# Side-chain swaps in a minibinder against BH0976

The target is the BH0976 protein from Halalkalibacterium halodurans.

Target sequence: MSDYSSRINALNREIGVLNDAISVAQSRRQELAETRRQLVTGKSQLSTDKELIKKPETGEPGSIGTHASNHEGAERSMVLKGHEDLPVQVQEMIDAIDSERDRLQDRIDGHRRSISSKRNTIRHLRERQRIENARKGS

Starting binder sequence: MLSKKIKEFLLERAKILLKLIFRLSDLLDYPIFKEKNKSKKEIAKDIKKYLKEKFGFSDEAADFIKKLYKLYYGVEE

Modelled complex:
Amino acid sequence: MSDYSSRINALNREIGVLNDAISVAQSRRQELAETRRQLVTGKSQLSTDKELIKKPETGEPGSIGTHASNHEGAERSMVLKGHEDLPVQVQEMIDAIDSERDRLQDRIDGHRRSISSKRNTIRHLRERQRIENARKGS
Amino acid sequence: MLSKKIKEFLLERAKILLKLIFRLSDLLDYPIFKEKNKSKKEIAKDIKKYLKEKFGFSDEAADFIKKLYKLYYGVEE
């Protein structure tokens, strides 16, 4: 028995490893997409929350958060500052997700090219085996 | 002191945002959160570092998220 069988078996095992790597990368891309959607929602909610924080609580007589407390005013200003800056930073997290999803797609594409190349080699080796088997049988 | 209504909003947002930050740290394979047995105080410091280093957060924005983490988990100083 020639070496063709052993080489084909090794290539098939390598293809299996690459297919598993593709599956892992695809699952990770999906998890990142889900996280991205949640961050987009969270970014939008920060804007809504900022508007609620800006307004004094209306209709509540004797509200502690009105002109009666300099500490609550300073605390509110600090919270508003954070809410003004944070949507830009959340967008940077969204952009980092997009970059990672692209990197994972490039990895998937590379694995697919490698699988295609290995399948071509297997076809070549199988043809050489058929030719050798026919020669020996004659 | 923030009003009770505003604190409730902040706690809800902190919970959601912090879960997303930790999930993203895992998905991006950032090792700063992989150590076992970190205290919540140590995690709060790591959050600020992670946000600045990985995402380029300003000092003020990263510190705000650290403060939200402390508020959500009841961590002092």
């Amino acid at each position: 028995m020639s070496d063709y069988s052993s080489r084909i078996n090794a290539l098939n095992r390598e293809i299996g490893v690459l297919n598993d790597a593709i599956s892992v990368a695809q699952s990770r891309r999906q998890e990142l997409a889900e996280t991205r959607r949640q961050l987009v929602t969270g970014k939008s909610q920060l804007s809504t929350d900022k508007e609620l924080i800006k307004k004094p609580e209306t209709g509540e007589p004797g509200s502690i958060g009105t002109h009666a407390s300099n500490h609550e005013g300073a605390e509110r200003s600090m919270v508003l500052k954070g809410h003004e800056d944070l949507p830009v930073q959340v967008q940077e997290m969204i952009d980092a997700i997009d970059s990672e999803r692209d990197r994972l797609q490039d990895r998937i594409d590379g694995h697919r090219r490698s699988i295609s190349s290995k399948r071509n080699t297997i076809r070549h080796l199988r043809e050489r085996q058929r030719i050798e088997n026919a020669r020996k049988g004659s | 002191m923030l009003s009770k209504k505003i604190k409730e909003f902040l706690l809800e947002r902190a919970k959601i945002l912090l879960k997303l930050i930790f999930r993203l740290s895992d998905l991006l394979d950032y090792p700063i959160f992989k150590e076992k047995n970190k205290s919540k105080k140590e995690i709060a410091k790591d959050i600020k570092k992670y946000l600045k280093e990985k995402f380029g957060f300003s000092d003020e924005a990263a510190d705000f998220i650290k403060k939200l983490y402390k508020l959500y988990y009841g961590v002092e100083e």

All structures and binding changes here are computed predictions rather than measurements.

## Phe64→Tyr

Is Phe64→Tyr, in the binder's third helix, predicted to weaken the interaction?

No, the modelled interaction tightens. Tyrosine keeps phenylalanine's packing against the target's Gly82 and Leu86, and also rests on and hydrogen-bonds to His83, which may explain the gain. This mutant becomes the parent sequence, the best design so far, on which further swaps are made and judged.

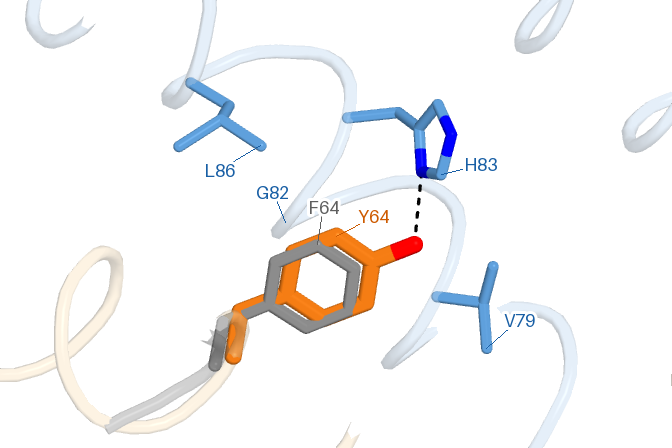
Phe64→Tyr beside the target's Val79, Gly82, His83 and Leu86, with the old side chain gray, the new one orange and target residues blue. Here and below, any dashes link polar atoms that lie close in one sampled model; a bond that most other predictions lack is treated as absent in the text.

## Lys67→Phe

Can you tell me whether Lys67→Phe improves or worsens predicted binding?

It improves it. Lysine, in the binder's third helix, only grazes the target's Met78, whereas phenylalanine packs against it. An aromatic ring probably suits that nonpolar neighbor better than a flexible, charged chain. The swap joins Tyr64 in the parent sequence.

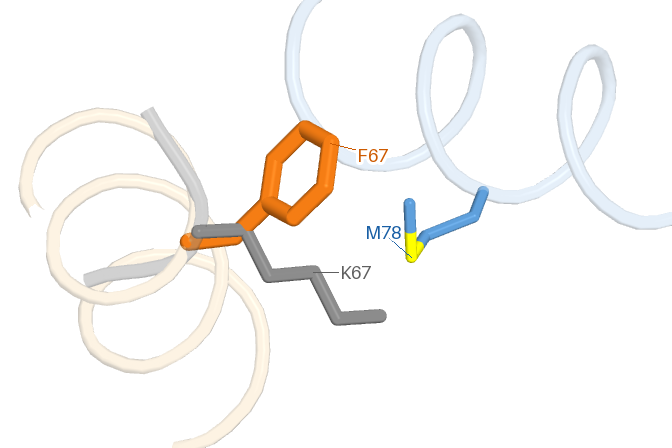
Lys67→Phe beside the target's Met78.

## Leu2→Ile

What impact does Leu2→Ile have on computed binding strength?

It is essentially unaffected. In the binder's opening loop, leucine lies against the target's Glu75 and hydrogen-bonds to it through the backbone. Isoleucine merely brushes the target's Glu72 and Arg76, while binder Leu17 gains contact with target Leu86, perhaps compensating. The parent sequence keeps leucine.

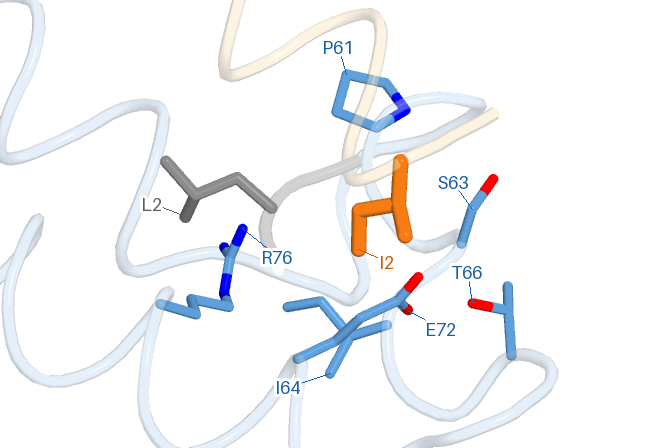
Leu2→Ile near the target's Glu72 and Arg76, with the old binder overlaid on the new pose.

## Leu51→Phe

Up, down or flat: where does Leu51→Phe take predicted binding?

Down, sharply, and the mutant cannot be placed reliably on the target. Leu51, in the binder's second helix, has no lasting target contact, so contacts do not explain this. The larger ring may disturb the binder's own packing. The swap is dropped.

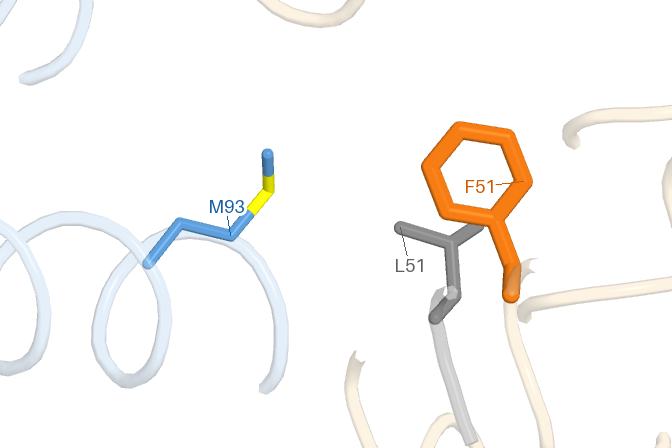
Leu51→Phe with the target's Met93.

## Phe9→Tyr

Does the Phe9→Tyr mutant lose predicted affinity?

No, modelled affinity is preserved. Phenylalanine, in the binder's first helix, touches the target's Asp49 and Ile53, while tyrosine leans on Leu52 instead. This looks like an even trade, with no hydrogen bond for the added hydroxyl. The parent sequence is unchanged.

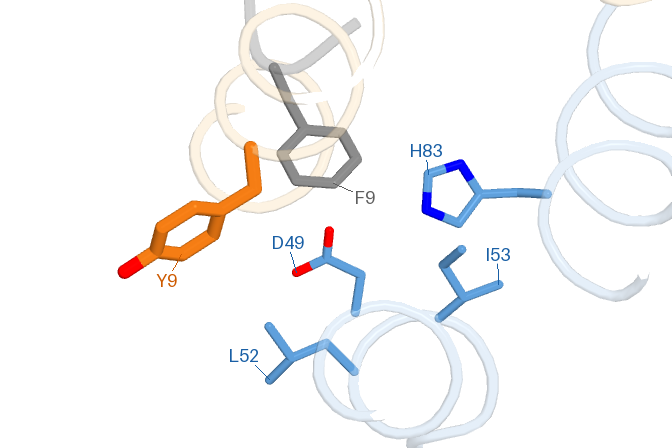
Phe9→Tyr beside the target's Asp49, Leu52 and Ile53.

## Tyr64→Leu

Suppose Tyr64→Leu were introduced. What would happen to modelled binding?

Probably little at all. Leucine still covers the target's Val79, Gly82 and His83, but gives up Leu86 and the hydrogen bond to His83. Elsewhere, the binder's Phe57 backbone and Ser58 gain hydrogen bonds to the target's Gln89 and Asp85, respectively. Tyrosine's hydrogen bond therefore seems replaceable, though Tyr64 stays.

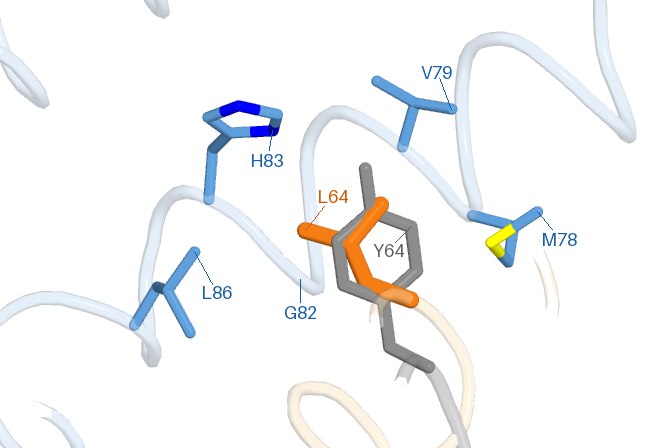
Tyr64→Leu beside the target's Val79, Gly82, His83 and Leu86.

## Lys5→Thr

Is Lys5→Thr predicted to weaken the interaction?

No, the computed interaction hardly changes. Lysine, early in the binder's first helix, forms a salt bridge with Glu57 in a target loop, and the shorter threonine finds no stable partner. The charge pair apparently adds little, as is common near solvent. Lysine is retained.

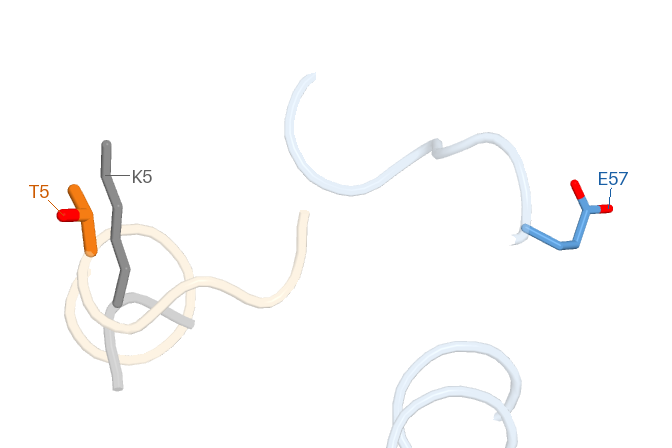
Lys5→Thr beside the target's Glu57.

## Phe55→Met

Does Phe55→Met improve or worsen predicted binding?

It worsens it greatly. From the binder's second helix, phenylalanine presses on the target's Met93 and Ala96, while methionine makes no persistent contact. This patch seems to need a broad, rigid group more than hydrophobicity alone. The swap is discarded.

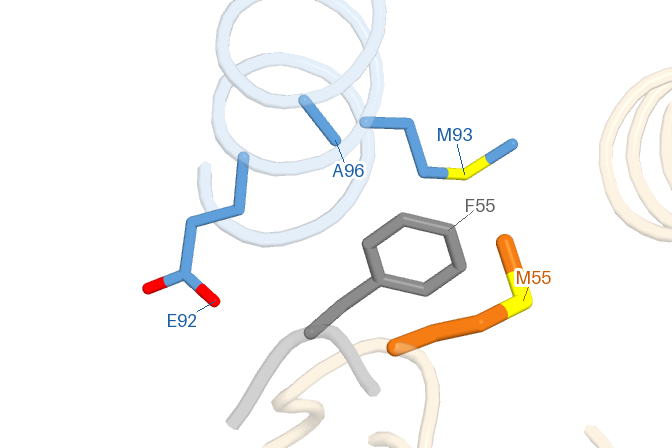
Phe55→Met near the target's Met93 and Ala96.

## Leu24→Ala

How does Leu24→Ala affect computed binding strength?

It decreases. Leucine, in the binder's first helix, sits against the target's Met93 and Ile97, which alanine only skims. The binder's Phe55 also loses target Ala96, although binder Leu28 and Ala61 pick up contacts. That rearrangement probably cannot make up for the missing bulk. Leu24 remains.

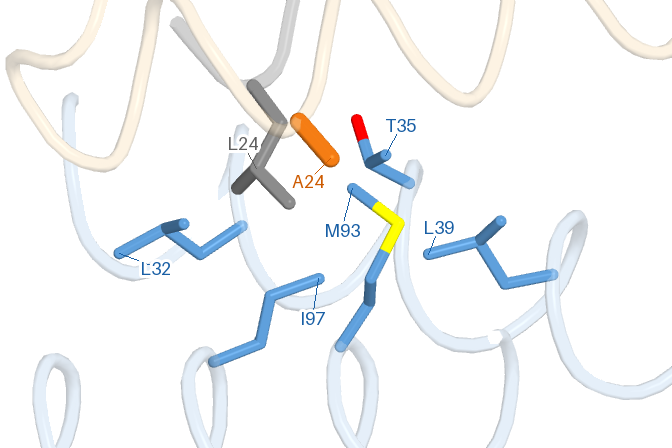
Leu24→Ala among the target's Thr35, Leu39, Met93 and Ile97.

## Arg23→Leu

Does predicted binding go up, down or stay flat with Arg23→Leu?

It goes far down. Arginine, in the binder's first helix, forms a salt bridge with the target's Glu31, and the leucine mutant has no dependable modelled pose. This charge pair may help position the helix, a job leucine cannot do. The parent sequence keeps arginine.

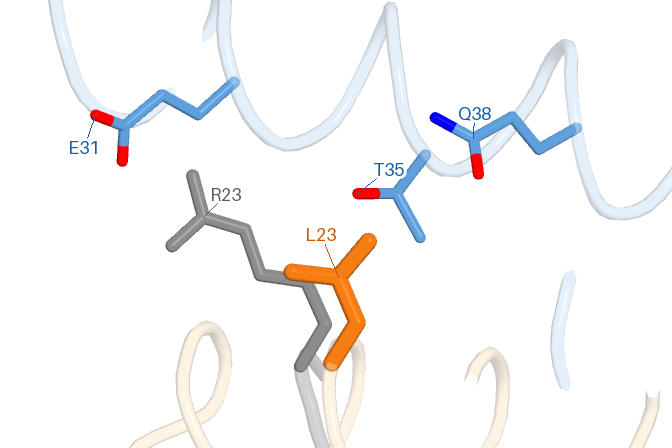
Arg23→Leu near the target's Glu31, Thr35 and Gln38.

## Leu27→Ile

Does the Leu27→Ile mutant lose modelled affinity?

Yes, predicted affinity falls. Both residues, late in the binder's first helix, nestle against the target's Arg28, Glu31 and Leu32, but isoleucine lacks the backbone hydrogen bond to Arg28. Branching close to the backbone may shift the helix end out of place. The swap is not kept.

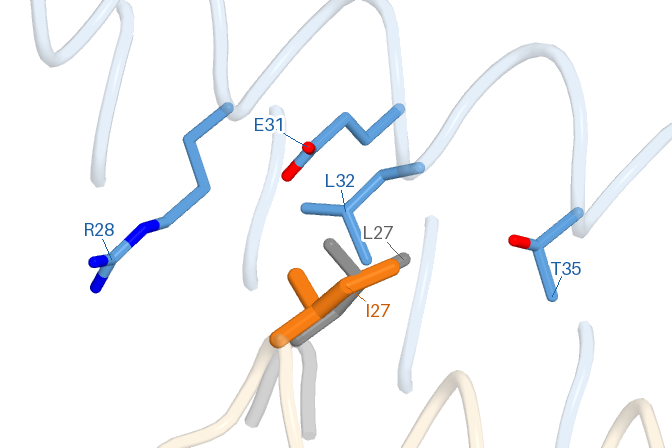
Leu27→Ile beside the target's Arg28, Glu31 and Leu32.

## Leu27→Phe

Suppose the binder carried Leu27→Phe. What would binding be expected to do?

It would probably weaken severely. Leucine's packing and backbone bond at the target's Arg28 give way to an uncertain pose, so new contacts cannot be read. Together with the isoleucine result, this suggests a site selective for leucine's size and shape. Leu27 stays.

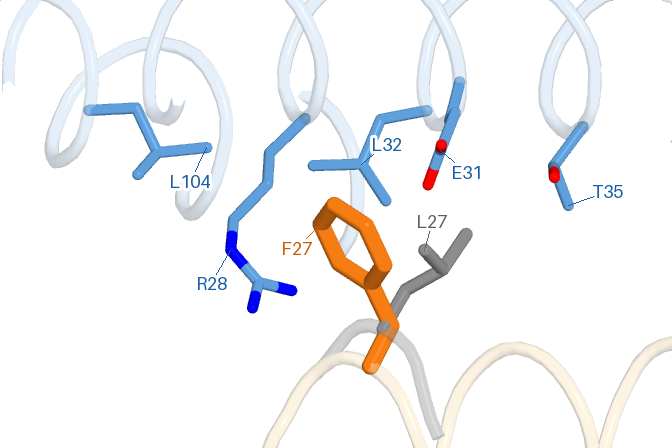
Leu27→Phe near the target's Arg28, Glu31 and Leu32.

## Ala61→Ile

Is Ala61→Ile expected to weaken the interaction?

Yes, the predicted interaction is much weaker. Alanine, in the binder's third helix, rests on the target's Gln89. Isoleucine also reaches the target's Asp85 and Leu86, but binder Tyr64 stops packing on target His83. The extra bulk may prop the helix away from the surface. Alanine is retained.

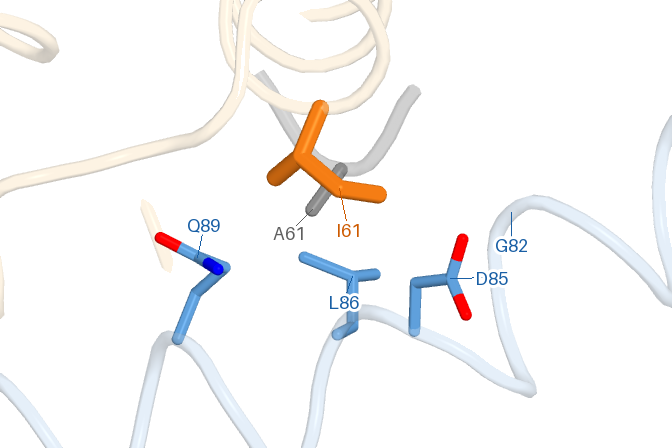
Ala61→Ile beside the target's Asp85, Leu86 and Gln89.

## Leu10→Ile

Can you tell me whether Leu10→Ile helps or hurts predicted binding?

Neither; it looks neutral. Leucine, in the binder's first helix, contacts the target's Val79, and isoleucine adds His83. Either aliphatic shape appears adequate here. The parent sequence keeps leucine.

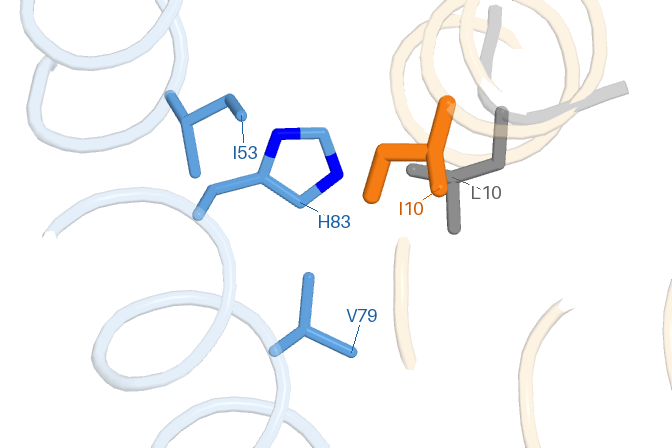
Leu10→Ile near the target's Val79 and His83.

## Phe9→Ile

What impact does Phe9→Ile have on computed binding strength?

It increases. Isoleucine keeps phenylalanine's contacts with the target's Asp49 and Ile53 and adds Leu52. Binder Ser3 gains a hydrogen bond to target Glu57, and binder Arg13 now hydrogen-bonds to target Gln45 and packs against Leu46. A compact side chain may seat the first helix better than either ring. This mutant becomes the parent sequence.

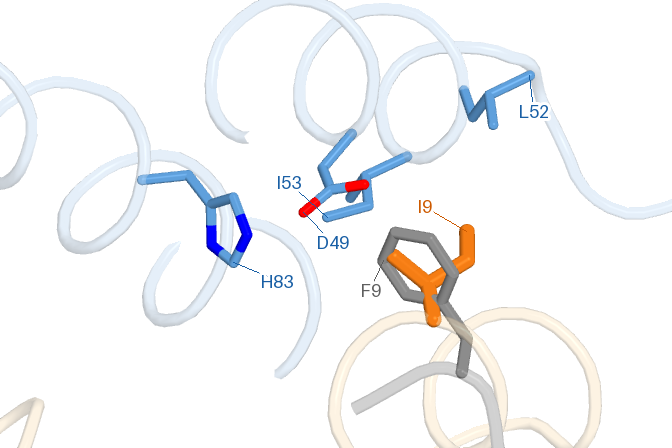
Phe9→Ile beside the target's Asp49, Leu52 and Ile53.

## Glu60→Asn

Up, down or flat: how does Glu60→Asn move predicted binding?

Down. Glutamate, in the binder's third helix, has no regular target partner, whereas asparagine touches the target's Lys81 and hydrogen-bonds to Asp85. Other contacts appear too, but binder Ile9 loses target Ile53, and binder Arg13 loses its Gln45 hydrogen bond and Leu46 packing. Those distant losses may outweigh the gains. The swap is dropped.

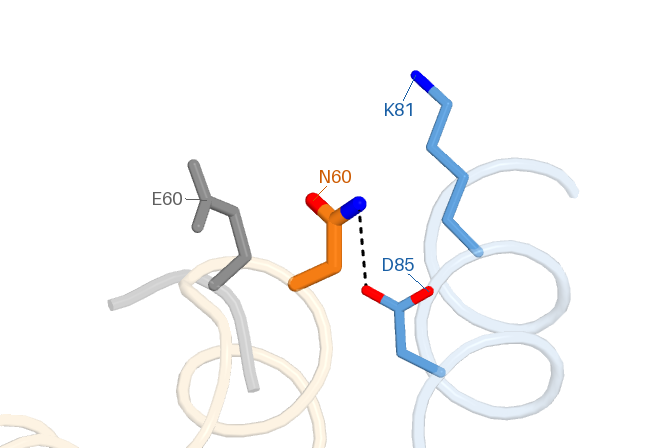
Glu60→Asn beside the target's Lys81 and Asp85.

## Leu17→Phe

Does the Leu17→Phe mutant lose predicted affinity?

No, computed affinity holds. Leucine, midway along the binder's first helix, lightly touches the target's Leu46 and Leu86, while phenylalanine packs against Leu39, Gly42, Leu46 and Val90. However, binder Arg13 trades packing on target Leu46 for Asp49, and binder Ile21 loses target Met93, possibly cancelling the benefit. Leu17 remains.

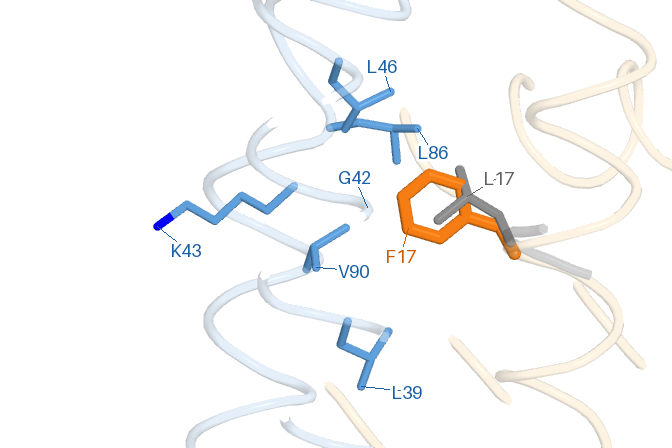
Leu17→Phe among the target's Leu39, Gly42, Leu46, Leu86 and Val90.

## Ile6→Val

Suppose Ile6→Val were introduced. What would happen to modelled binding?

It would probably change very little. Isoleucine, in the binder's first helix, lies against the target's Ile53 and Arg76, while the smaller valine only grazes Ile53 and Val79. Close packing here seems to matter little. The parent sequence keeps isoleucine.

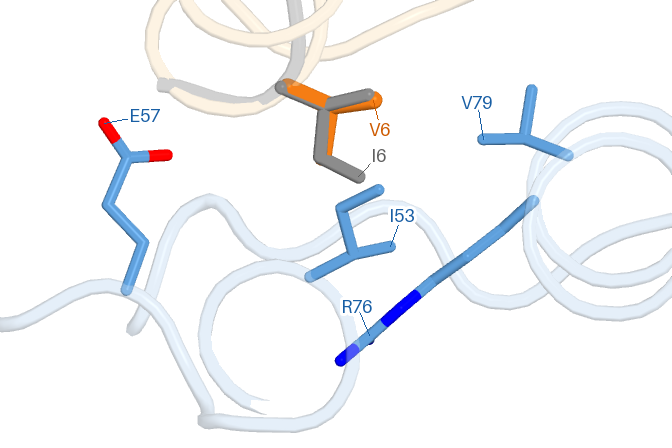
Ile6→Val near the target's Ile53, Arg76 and Val79.

## Phe9→Ile/Phe64→Tyr/Lys67→Phe

The best design overall carries these swaps. It has a confidently modelled interface and is predicted to bind far better than the starting binder.

Final binder sequence: MLSKKIKEILLERAKILLKLIFRLSDLLDYPIFKEKNKSKKEIAKDIKKYLKEKFGFSDEAADYIKFLYKLYYGVEE

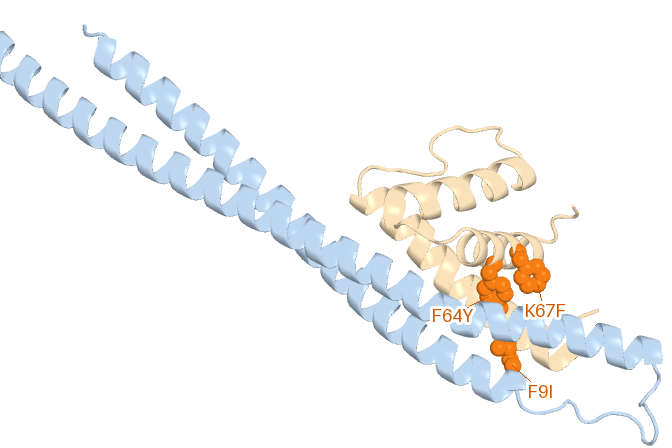
The final complex, with the target pale blue, the binder pale orange and the side chains changed from the start as orange spheres.

## What does this target want from a binder?

The predictions favor well-fitted nonpolar side chains along the target's helices. The binder's Phe55 and Leu24 cover the patch around target Met93, and leucine is the best fit tried at binder position 27, against target Arg28, Glu31 and Leu32. Binder Arg23 supplies a seemingly important positive charge opposite target Glu31.

Compact isoleucine is favored at binder position 9, facing target Leu52 and Ile53. Tyrosine or leucine suits binder position 64, over target Gly82 and His83, and phenylalanine suits position 67, against target Met78. Binder positions 2, 5, 6, 10 and 17 tolerate the swaps tried.

Within the binder, the predictions argue against enlarging Ala61 or Leu51, shrinking Leu24, reshaping Leu27, removing Phe55's ring or Arg23's charge, and placing asparagine at position 60. An added contact appears worthwhile only when the rest of the interface stays seated.